# Fitting a helical minibinder to a DUF2914 domain

The binder covers a patch of β-strands and neighbouring loop and helix residues, where nonpolar side chains mingle with polar and charged ones. This surface belongs to the DUF2914 domain-containing protein of Terrabacteria group bacterium ANGP1.

Target sequence: MAKRFDRSLMAGLVLGALIAASSAPPAVARELPLILITLTSPVSRGHDARVAVRTAPGTQCMLLFHYQAGATAKNLAMPKRADDKGRVSWRWRVDPHAVPGSWPIVVHCTDEFKGSVEQRRLEMPFVVR

The starting minibinder has 63 residues and meets the target with two helices: MDEFEKEFIKMHQKYVRLERELDKAIAAGSSSSEIAKALKKLDDHKENMNKEYEKYLKKNANQ

Predicted structure:
Amino acid sequence: MAKRFDRSLMAGLVLGALIAASSAPPAVARELPLILITLTSPVSRGHDARVAVRTAPGTQCMLLFHYQAGATAKNLAMPKRADDKGRVSWRWRVDPHAVPGSWPIVVHCTDEFKGSVEQRRLEMPFVVR
Amino acid sequence: MDEFEKEFIKMHQKYVRLERELDKAIAAGSSSSEIAKALKKLDDHKENMNKEYEKYLKKNANQ
């Protein structure tokens, strides 16, 4: 019977008290994935732009941008459900009268599961020429 | 994150709740009248979100 008599050594290792750092497995927080697949940036005014991301399948996502966008912004804020591979994308034409510059563009994805809200936000610079 | 974005995130979360209510009504075999009411709530909220976003973008353009 092979016996690990290093129990006293393990007891000495316990003085490290890293148990408080590593012994607690249960993280109640849940993280939605949110990864950029593609973004058309920089882009010239009057030209098409696209953003695509990956998240959990079926998660509802929306796109927000802060540059001037006349009628072409219509329905862009509308939530879309990611497909069975977790992909969701938006395509729009950059308003010919948009103000050139570097503007924040945000993808926000959220899921309400068993009364718990899970969400993830991805902010990226979007360069309009 | 500015205050409009925070408010818009809340509207997005409400949209998800309304969509879930519609899905539950369908799954429960609710009457067509109840399903139509849930769908109208969802569509009305969607339109409000779009209108509020358009207002925000117009305001930003004037700054």

Each trial alters the reference, meaning the best design so far. All structures and outcomes come from computing and comparing modelled complexes, not from measurement.

## Trial 1: p.Lys24Arg

What follows from p.Lys24Arg in the binder's first helix? Predicted affinity is about the same, so the starting design remains the reference. Neither positively charged side chain keeps in touch with the target.

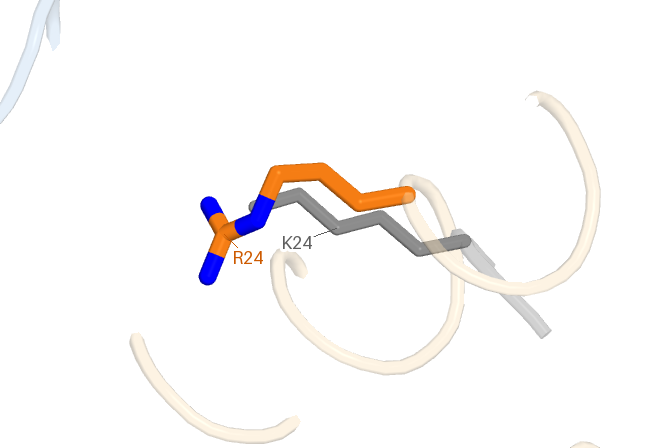
The p.Lys24Arg site, with the old side chain gray and the new one orange; target residues, blue in close-ups, are too distant to be drawn here. Throughout, dashed lines are the polar contacts of just the one model drawn; the text counts only contacts that most of the models share.

## Trial 2: p.Asn60Tyr

How does p.Asn60Tyr fare in the second helix? It leaves predicted affinity essentially unchanged and is set aside. Binder Asn60 hydrogen-bonds to the backbone of target His66, whereas tyrosine rests against target Tyr67. Binder His12 also gains a hydrogen bond to the backbone of target Gln60. The gains and the loss may cancel.

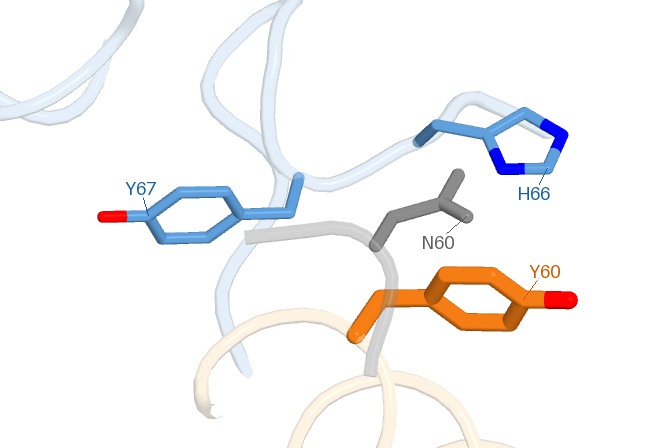
The p.Asn60Tyr change beside target His66 and Tyr67.

## Trial 3: p.Phe8Tyr and p.Val16Phe

What happens when the first helix carries p.Phe8Tyr and p.Val16Phe? Predicted affinity is lower, and the reference stands. Beforehand, binder Phe8 lies against target Met62, Leu64 and Ala77, and binder Val16 against target Gln60. The variant cannot be placed reliably, so its contacts are unknown. A hydroxyl on a nonpolar patch or extra bulk at position 16 could be responsible.

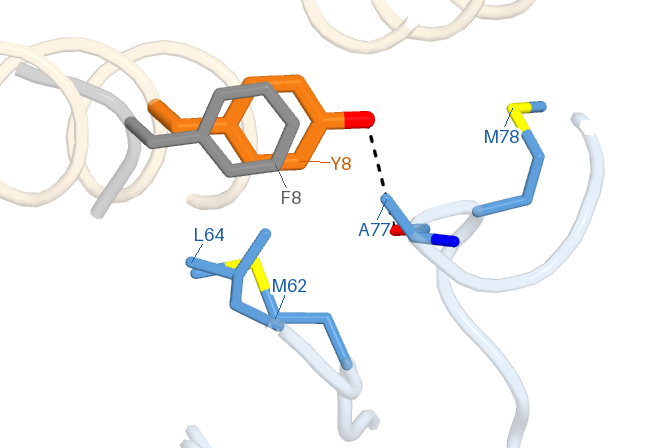
The p.Phe8Tyr change with target Met62, Leu64, Ala77 and Met78.

## Trial 4: p.Glu5Asp, p.Phe8Tyr and p.Lys46Arg

Where does combining p.Glu5Asp, p.Phe8Tyr and p.Lys46Arg lead? To lower predicted affinity, so none is kept. In the reference, binder Glu5 touches target Val106 and forms a salt bridge with target Arg121, while binder Lys46, in the second helix, meets target Met78. Again the variant's placement is uncertain. Both unsettled variants put tyrosine at binder position 8, which casts suspicion on it without isolating it.

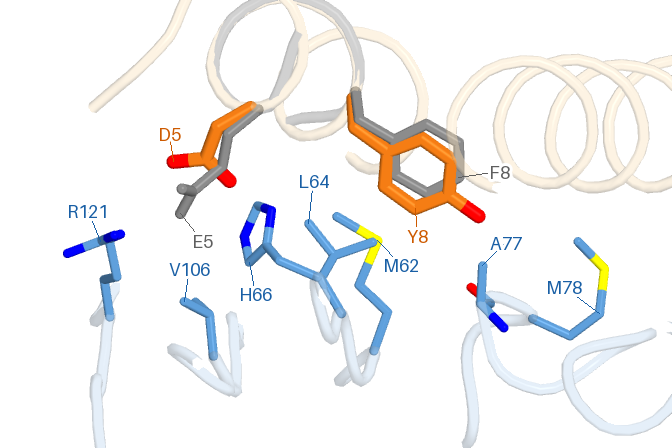
The p.Glu5Asp and p.Phe8Tyr changes, laid onto the earlier pose, near target Met62, Leu64, Val106 and Arg121.

## Trial 5: p.Phe8Met, p.Ala28Glu and p.Asn60Leu

What do p.Phe8Met, p.Ala28Glu and p.Asn60Leu do together? Predicted affinity is higher, and all three enter the reference. Binder Met8 retains contact with target Met62 and Leu64 but not Ala77. Binder Leu60 leans on target His66 in place of the backbone hydrogen bond, and binder Arg20 gains packing against target Glu112. Position 28 has no lasting contact either way. Flexible methionine may suit the nonpolar patch, though no single change can take the credit.

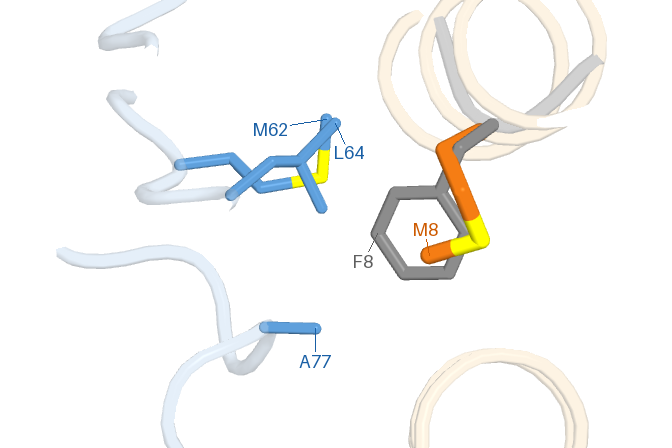
The p.Phe8Met change with target Met62, Leu64 and Ala77, the old binder laid onto the new pose.

## Trial 6: p.Gln13Val

How does the design respond to p.Gln13Val in the first helix? With higher predicted affinity, making this the new reference. Binder Gln13 hydrogen-bonds to target Gln119, while valine sits against target Val117. An exposed hydrogen bond competes with water, so a compact nonpolar contact may be worth more here.

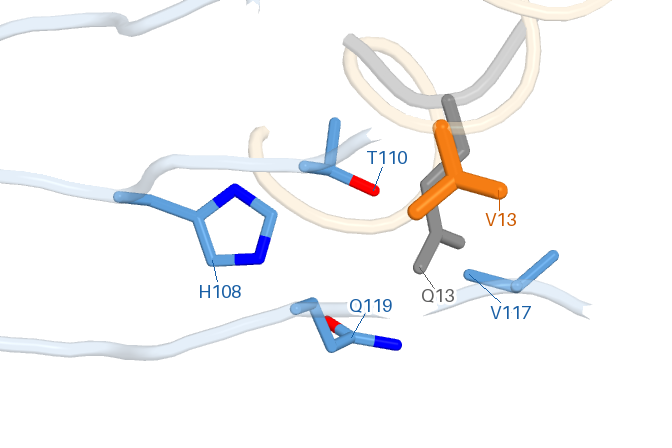
The p.Gln13Val change among target His108, Thr110, Val117 and Gln119.

## Trial 7: p.Ile9Ser

What is the effect of p.Ile9Ser, one helical turn away? Predicted affinity is far lower, so isoleucine stays. Serine trades packing against target His108 for a hydrogen bond to target Gln119. Binder His12 also loses its hydrogen bonds to the side chain and backbone of target His108, and binder Arg20 its salt bridge to target Asp111. Isoleucine seems to help seat the whole helix.

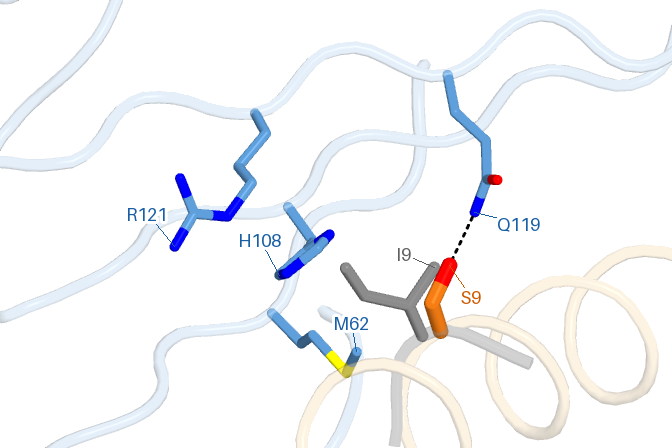
The p.Ile9Ser change with target Met62, His108, Gln119 and Arg121.

## Trial 8: p.Glu19Leu and p.Asn50Glu

What comes of p.Glu19Leu and p.Asn50Glu, one in each helix? The pair gives higher predicted affinity and is carried forward. Binder Leu19 still touches target Gln60, but gives up glutamate's hydrogen bond to it and the salt bridge to target Arg81. Binder Glu50 preserves the contact with target Met78 and adds target Lys74, whose positive charge may suit it. Binder Arg20 lets go of target Glu112. Either change could supply the benefit.

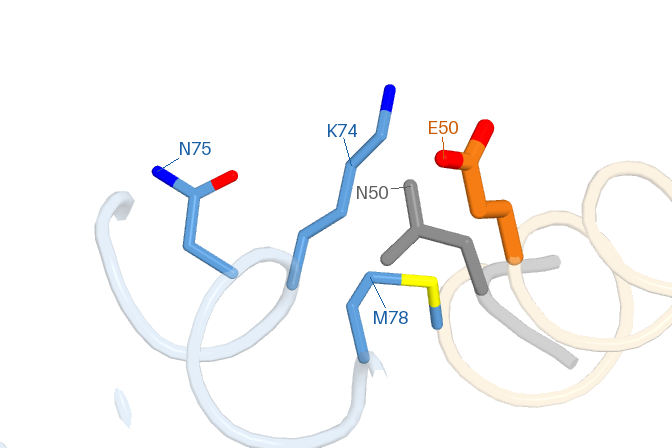
The p.Asn50Glu change near target Lys74, Asn75 and Met78.

## Trial 9: p.Leu57Ile

What does p.Leu57Ile do in the second helix? Predicted affinity holds about level, and leucine is retained. Leucine only grazes target Ala69, Gly70, Ala73 and Lys74, and isoleucine only brushes target Phe65, Tyr67 and Ala69. Branching probably matters little where contact is so light.

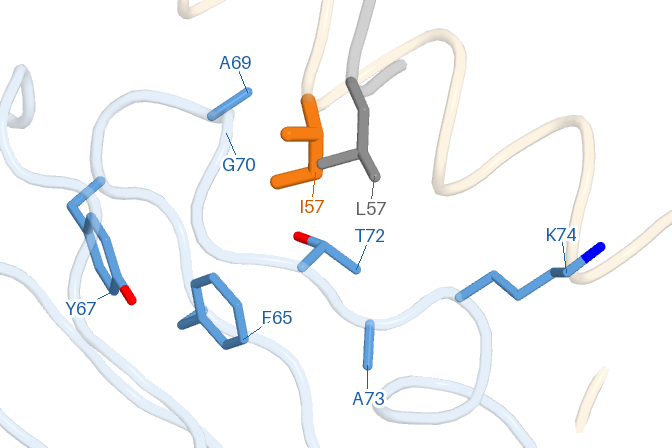
The p.Leu57Ile change with target Phe65, Tyr67, Ala69, Gly70, Ala73 and Lys74.

## Trial 10: p.Lys6Ala

How does p.Lys6Ala play out in the first helix? There is no appreciable shift in predicted affinity, and the reference stands. Neither residue engages the target steadily, which suggests that the interface does not depend on this charge.

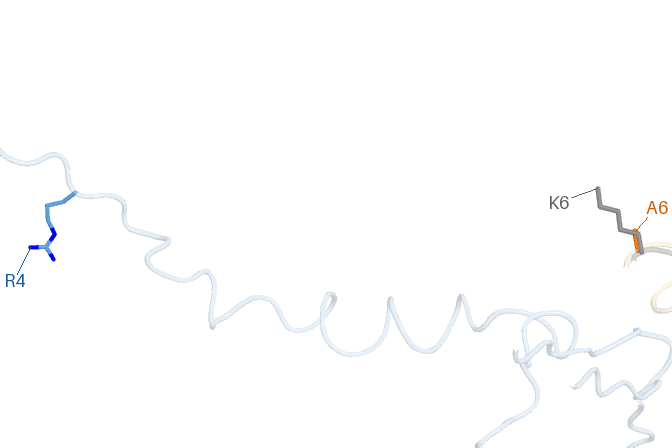
The p.Lys6Ala change with target Arg4.

## Trial 11: p.Leu19Asn and p.Leu60Tyr

What results from pairing p.Leu19Asn with p.Leu60Tyr? Predicted affinity comes out lower, so both leucines remain. Binder Leu19 rests on target Gln60, whereas asparagine scarcely reaches it or target Arg81. At binder position 60, a glancing contact becomes packing against target Tyr67. Binder Met1 and Tyr15 gain contacts, but binder Glu50 loses target Lys74. Tyrosine at 60 is neutral against asparagine in trial 2, which tentatively points to position 19.

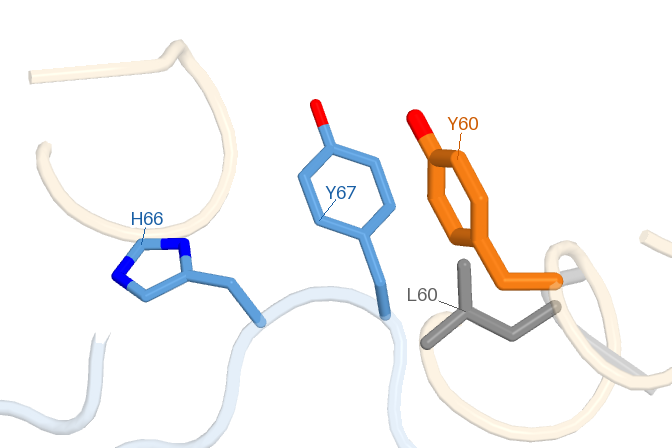
The p.Leu60Tyr change beside target His66 and Tyr67.

## Trial 12: p.Glu5Pro and p.Ile9Tyr

How do p.Glu5Pro and p.Ile9Tyr fare together? Predicted affinity is much lower, and both are discarded. Proline loses binder Glu5's contact with target Val106 and its salt bridge to target Arg121, merely skimming target His66. Binder Tyr9 reaches target Val106 and Arg121 as well as His108. The lost charge, proline's tendency to disturb helices or the ring's bulk could each contribute.

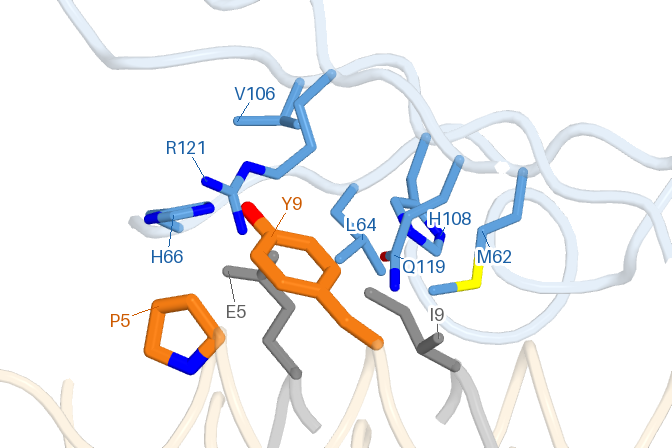
The p.Glu5Pro and p.Ile9Tyr changes near target His66, Val106, His108 and Arg121.

## Trial 13: p.Tyr53Val

What happens with p.Tyr53Val in the second helix? Higher predicted affinity makes this variant the reference. Binder Tyr53 lies on target Leu64 and Ala77, while valine meets target Lys74. Binder Glu5, Ile9 and Met49 gain contacts with target Leu64, Met62 and Met78 respectively, although binder Tyr56 loses its hydrogen bond to target His66. Removing the ring may let both helices settle more snugly.

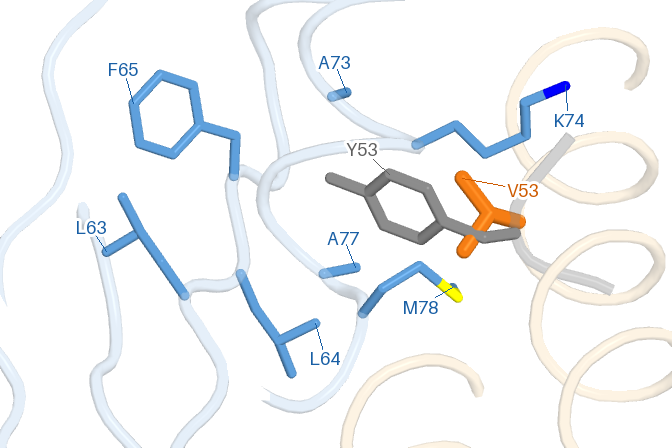
The p.Tyr53Val change among target Leu64, Lys74, Ala77 and Met78.

## Trial 14: p.Tyr15Gln

Where does p.Tyr15Gln in the first helix leave the design? Its predicted affinity is far lower, so tyrosine stays. Both side chains touch target Pro79. Binder Glu5 loses a hydrogen bond to target His66, while binder His12, Val53 and Leu60 gain contacts. These shifts do not explain so large a drop, though aromatic rings often stack favorably on proline in a way glutamine cannot.

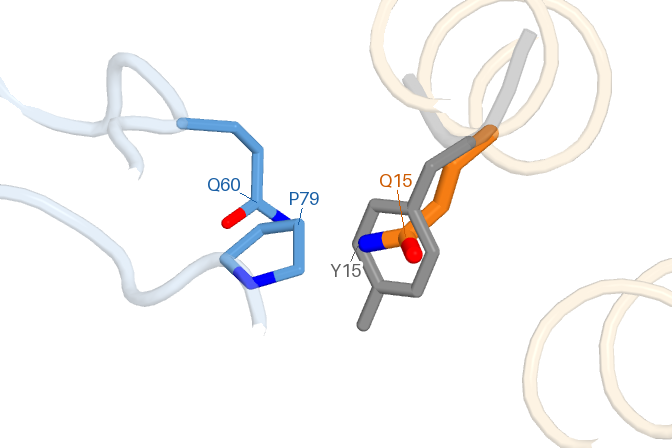
The p.Tyr15Gln change with target Gln60 and Pro79.

## Trial 15: p.Asp23Glu

What follows from p.Asp23Glu in the first helix? Predicted affinity is much as before, and the change is not adopted. Neither acid holds a target contact. Binder Arg17 picks up target Glu112, and binder Glu5 again loses its hydrogen bond to target His66, so that loss alone is unlikely to explain trial 14.

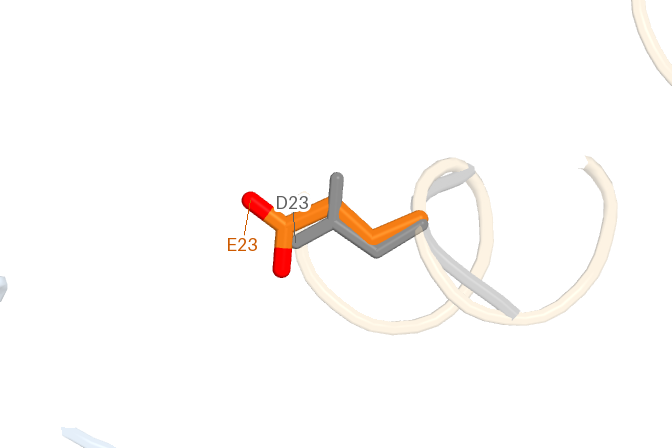
The p.Asp23Glu site, with no target residue near enough to draw.

## Trial 16: p.Ile9Leu

How does p.Ile9Leu compare with the reference? Predicted affinity is sharply lower, and isoleucine is kept. Binder Ile9 contacts target Met62 and His108, whereas leucine contacts target His108 and Gln119. Binder Glu5 takes up packing and hydrogen bonding with target His108 as binder His12 loses both, and binder Arg20's salt bridge to target Asp111 breaks. The parallel with serine suggests that isoleucine's shape matters beyond its nonpolar character.

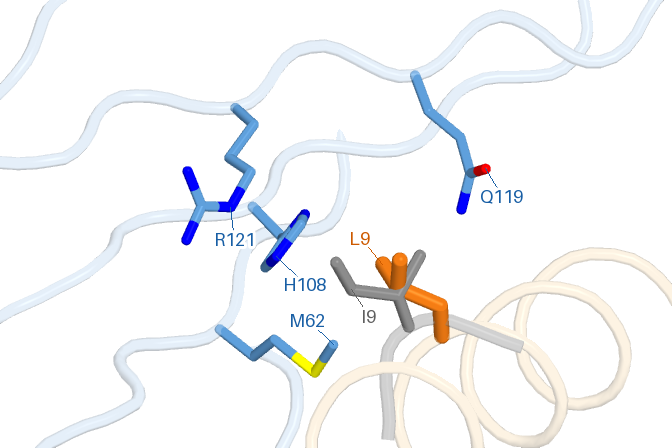
The p.Ile9Leu change with target Met62, His108, Gln119 and Arg121.

## Trial 17: p.Arg20Glu

What does p.Arg20Glu do in the first helix? It yields lower predicted affinity, so arginine remains. Binder Arg20 hydrogen-bonds to the backbone of target Gly58 and pairs with target Asp111. Glutamate forfeits both and lies against target Glu112, where the like charges probably repel. New contacts from binder Arg17 and Leu60 apparently do not compensate.

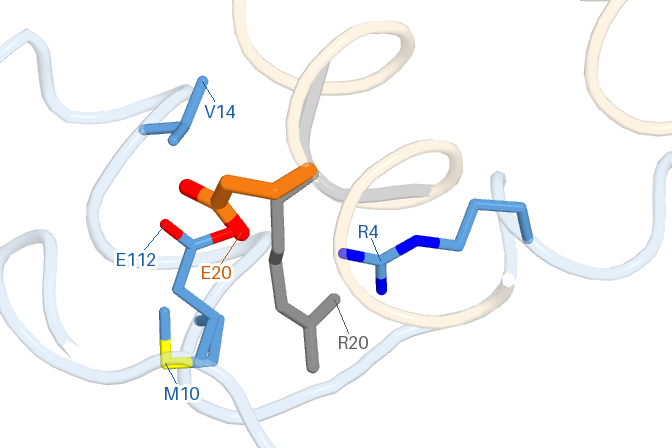
The p.Arg20Glu change with target Arg4, Met10, Val14 and Glu112, the old binder laid onto the new pose.

## The resulting design

The best design overall comes from trial 13 and carries p.Phe8Met, p.Gln13Val, p.Glu19Leu, p.Ala28Glu, p.Asn50Glu, p.Tyr53Val and p.Asn60Leu. Its predicted affinity is far higher than the starting design's, and its interface is modelled with confidence.

Final sequence: MDEFEKEMIKMHVKYVRLLRELDKAIAEGSSSSEIAKALKKLDDHKENMEKEVEKYLKKLANQ

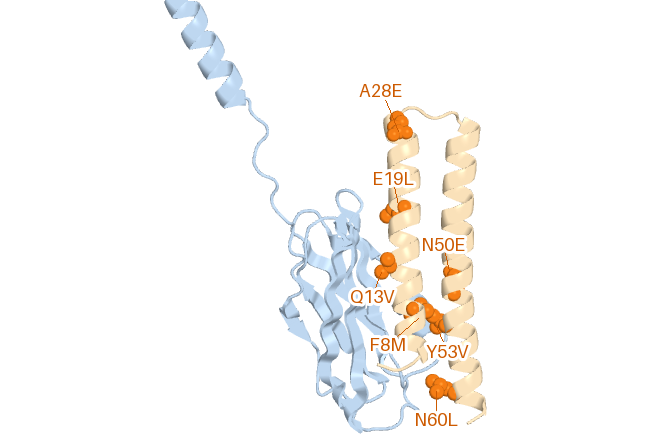
The whole final complex, with the target pale blue, the binder pale orange and side chains that differ from the start as orange spheres.

## What this target wants from a binder

The predictions favor a first helix built around three binder residues: β-branched Ile9 against target Met62 and His108, aromatic Tyr15 on target Pro79, and positive Arg20 beside target Asp111. Binder His12, hydrogen-bonded to target Gln60 and His108, looks central but is never varied. Binder Glu5 pairs with target Arg121 but is never changed alone.

Compact nonpolar valines are favored at binder positions 13 and 53, facing target Val117 and Lys74. Binder Met8 and Leu19 offer nonpolar packing, and acidic Glu50 sits by target Lys74, though these three are supported only in combinations.

The predictions argue against serine or leucine at binder position 9, glutamine at 15 and a negative charge at 20. Less certainly, they disfavor aspartate or proline at 5, tyrosine at 8 or 9, phenylalanine at 16 and asparagine at 19.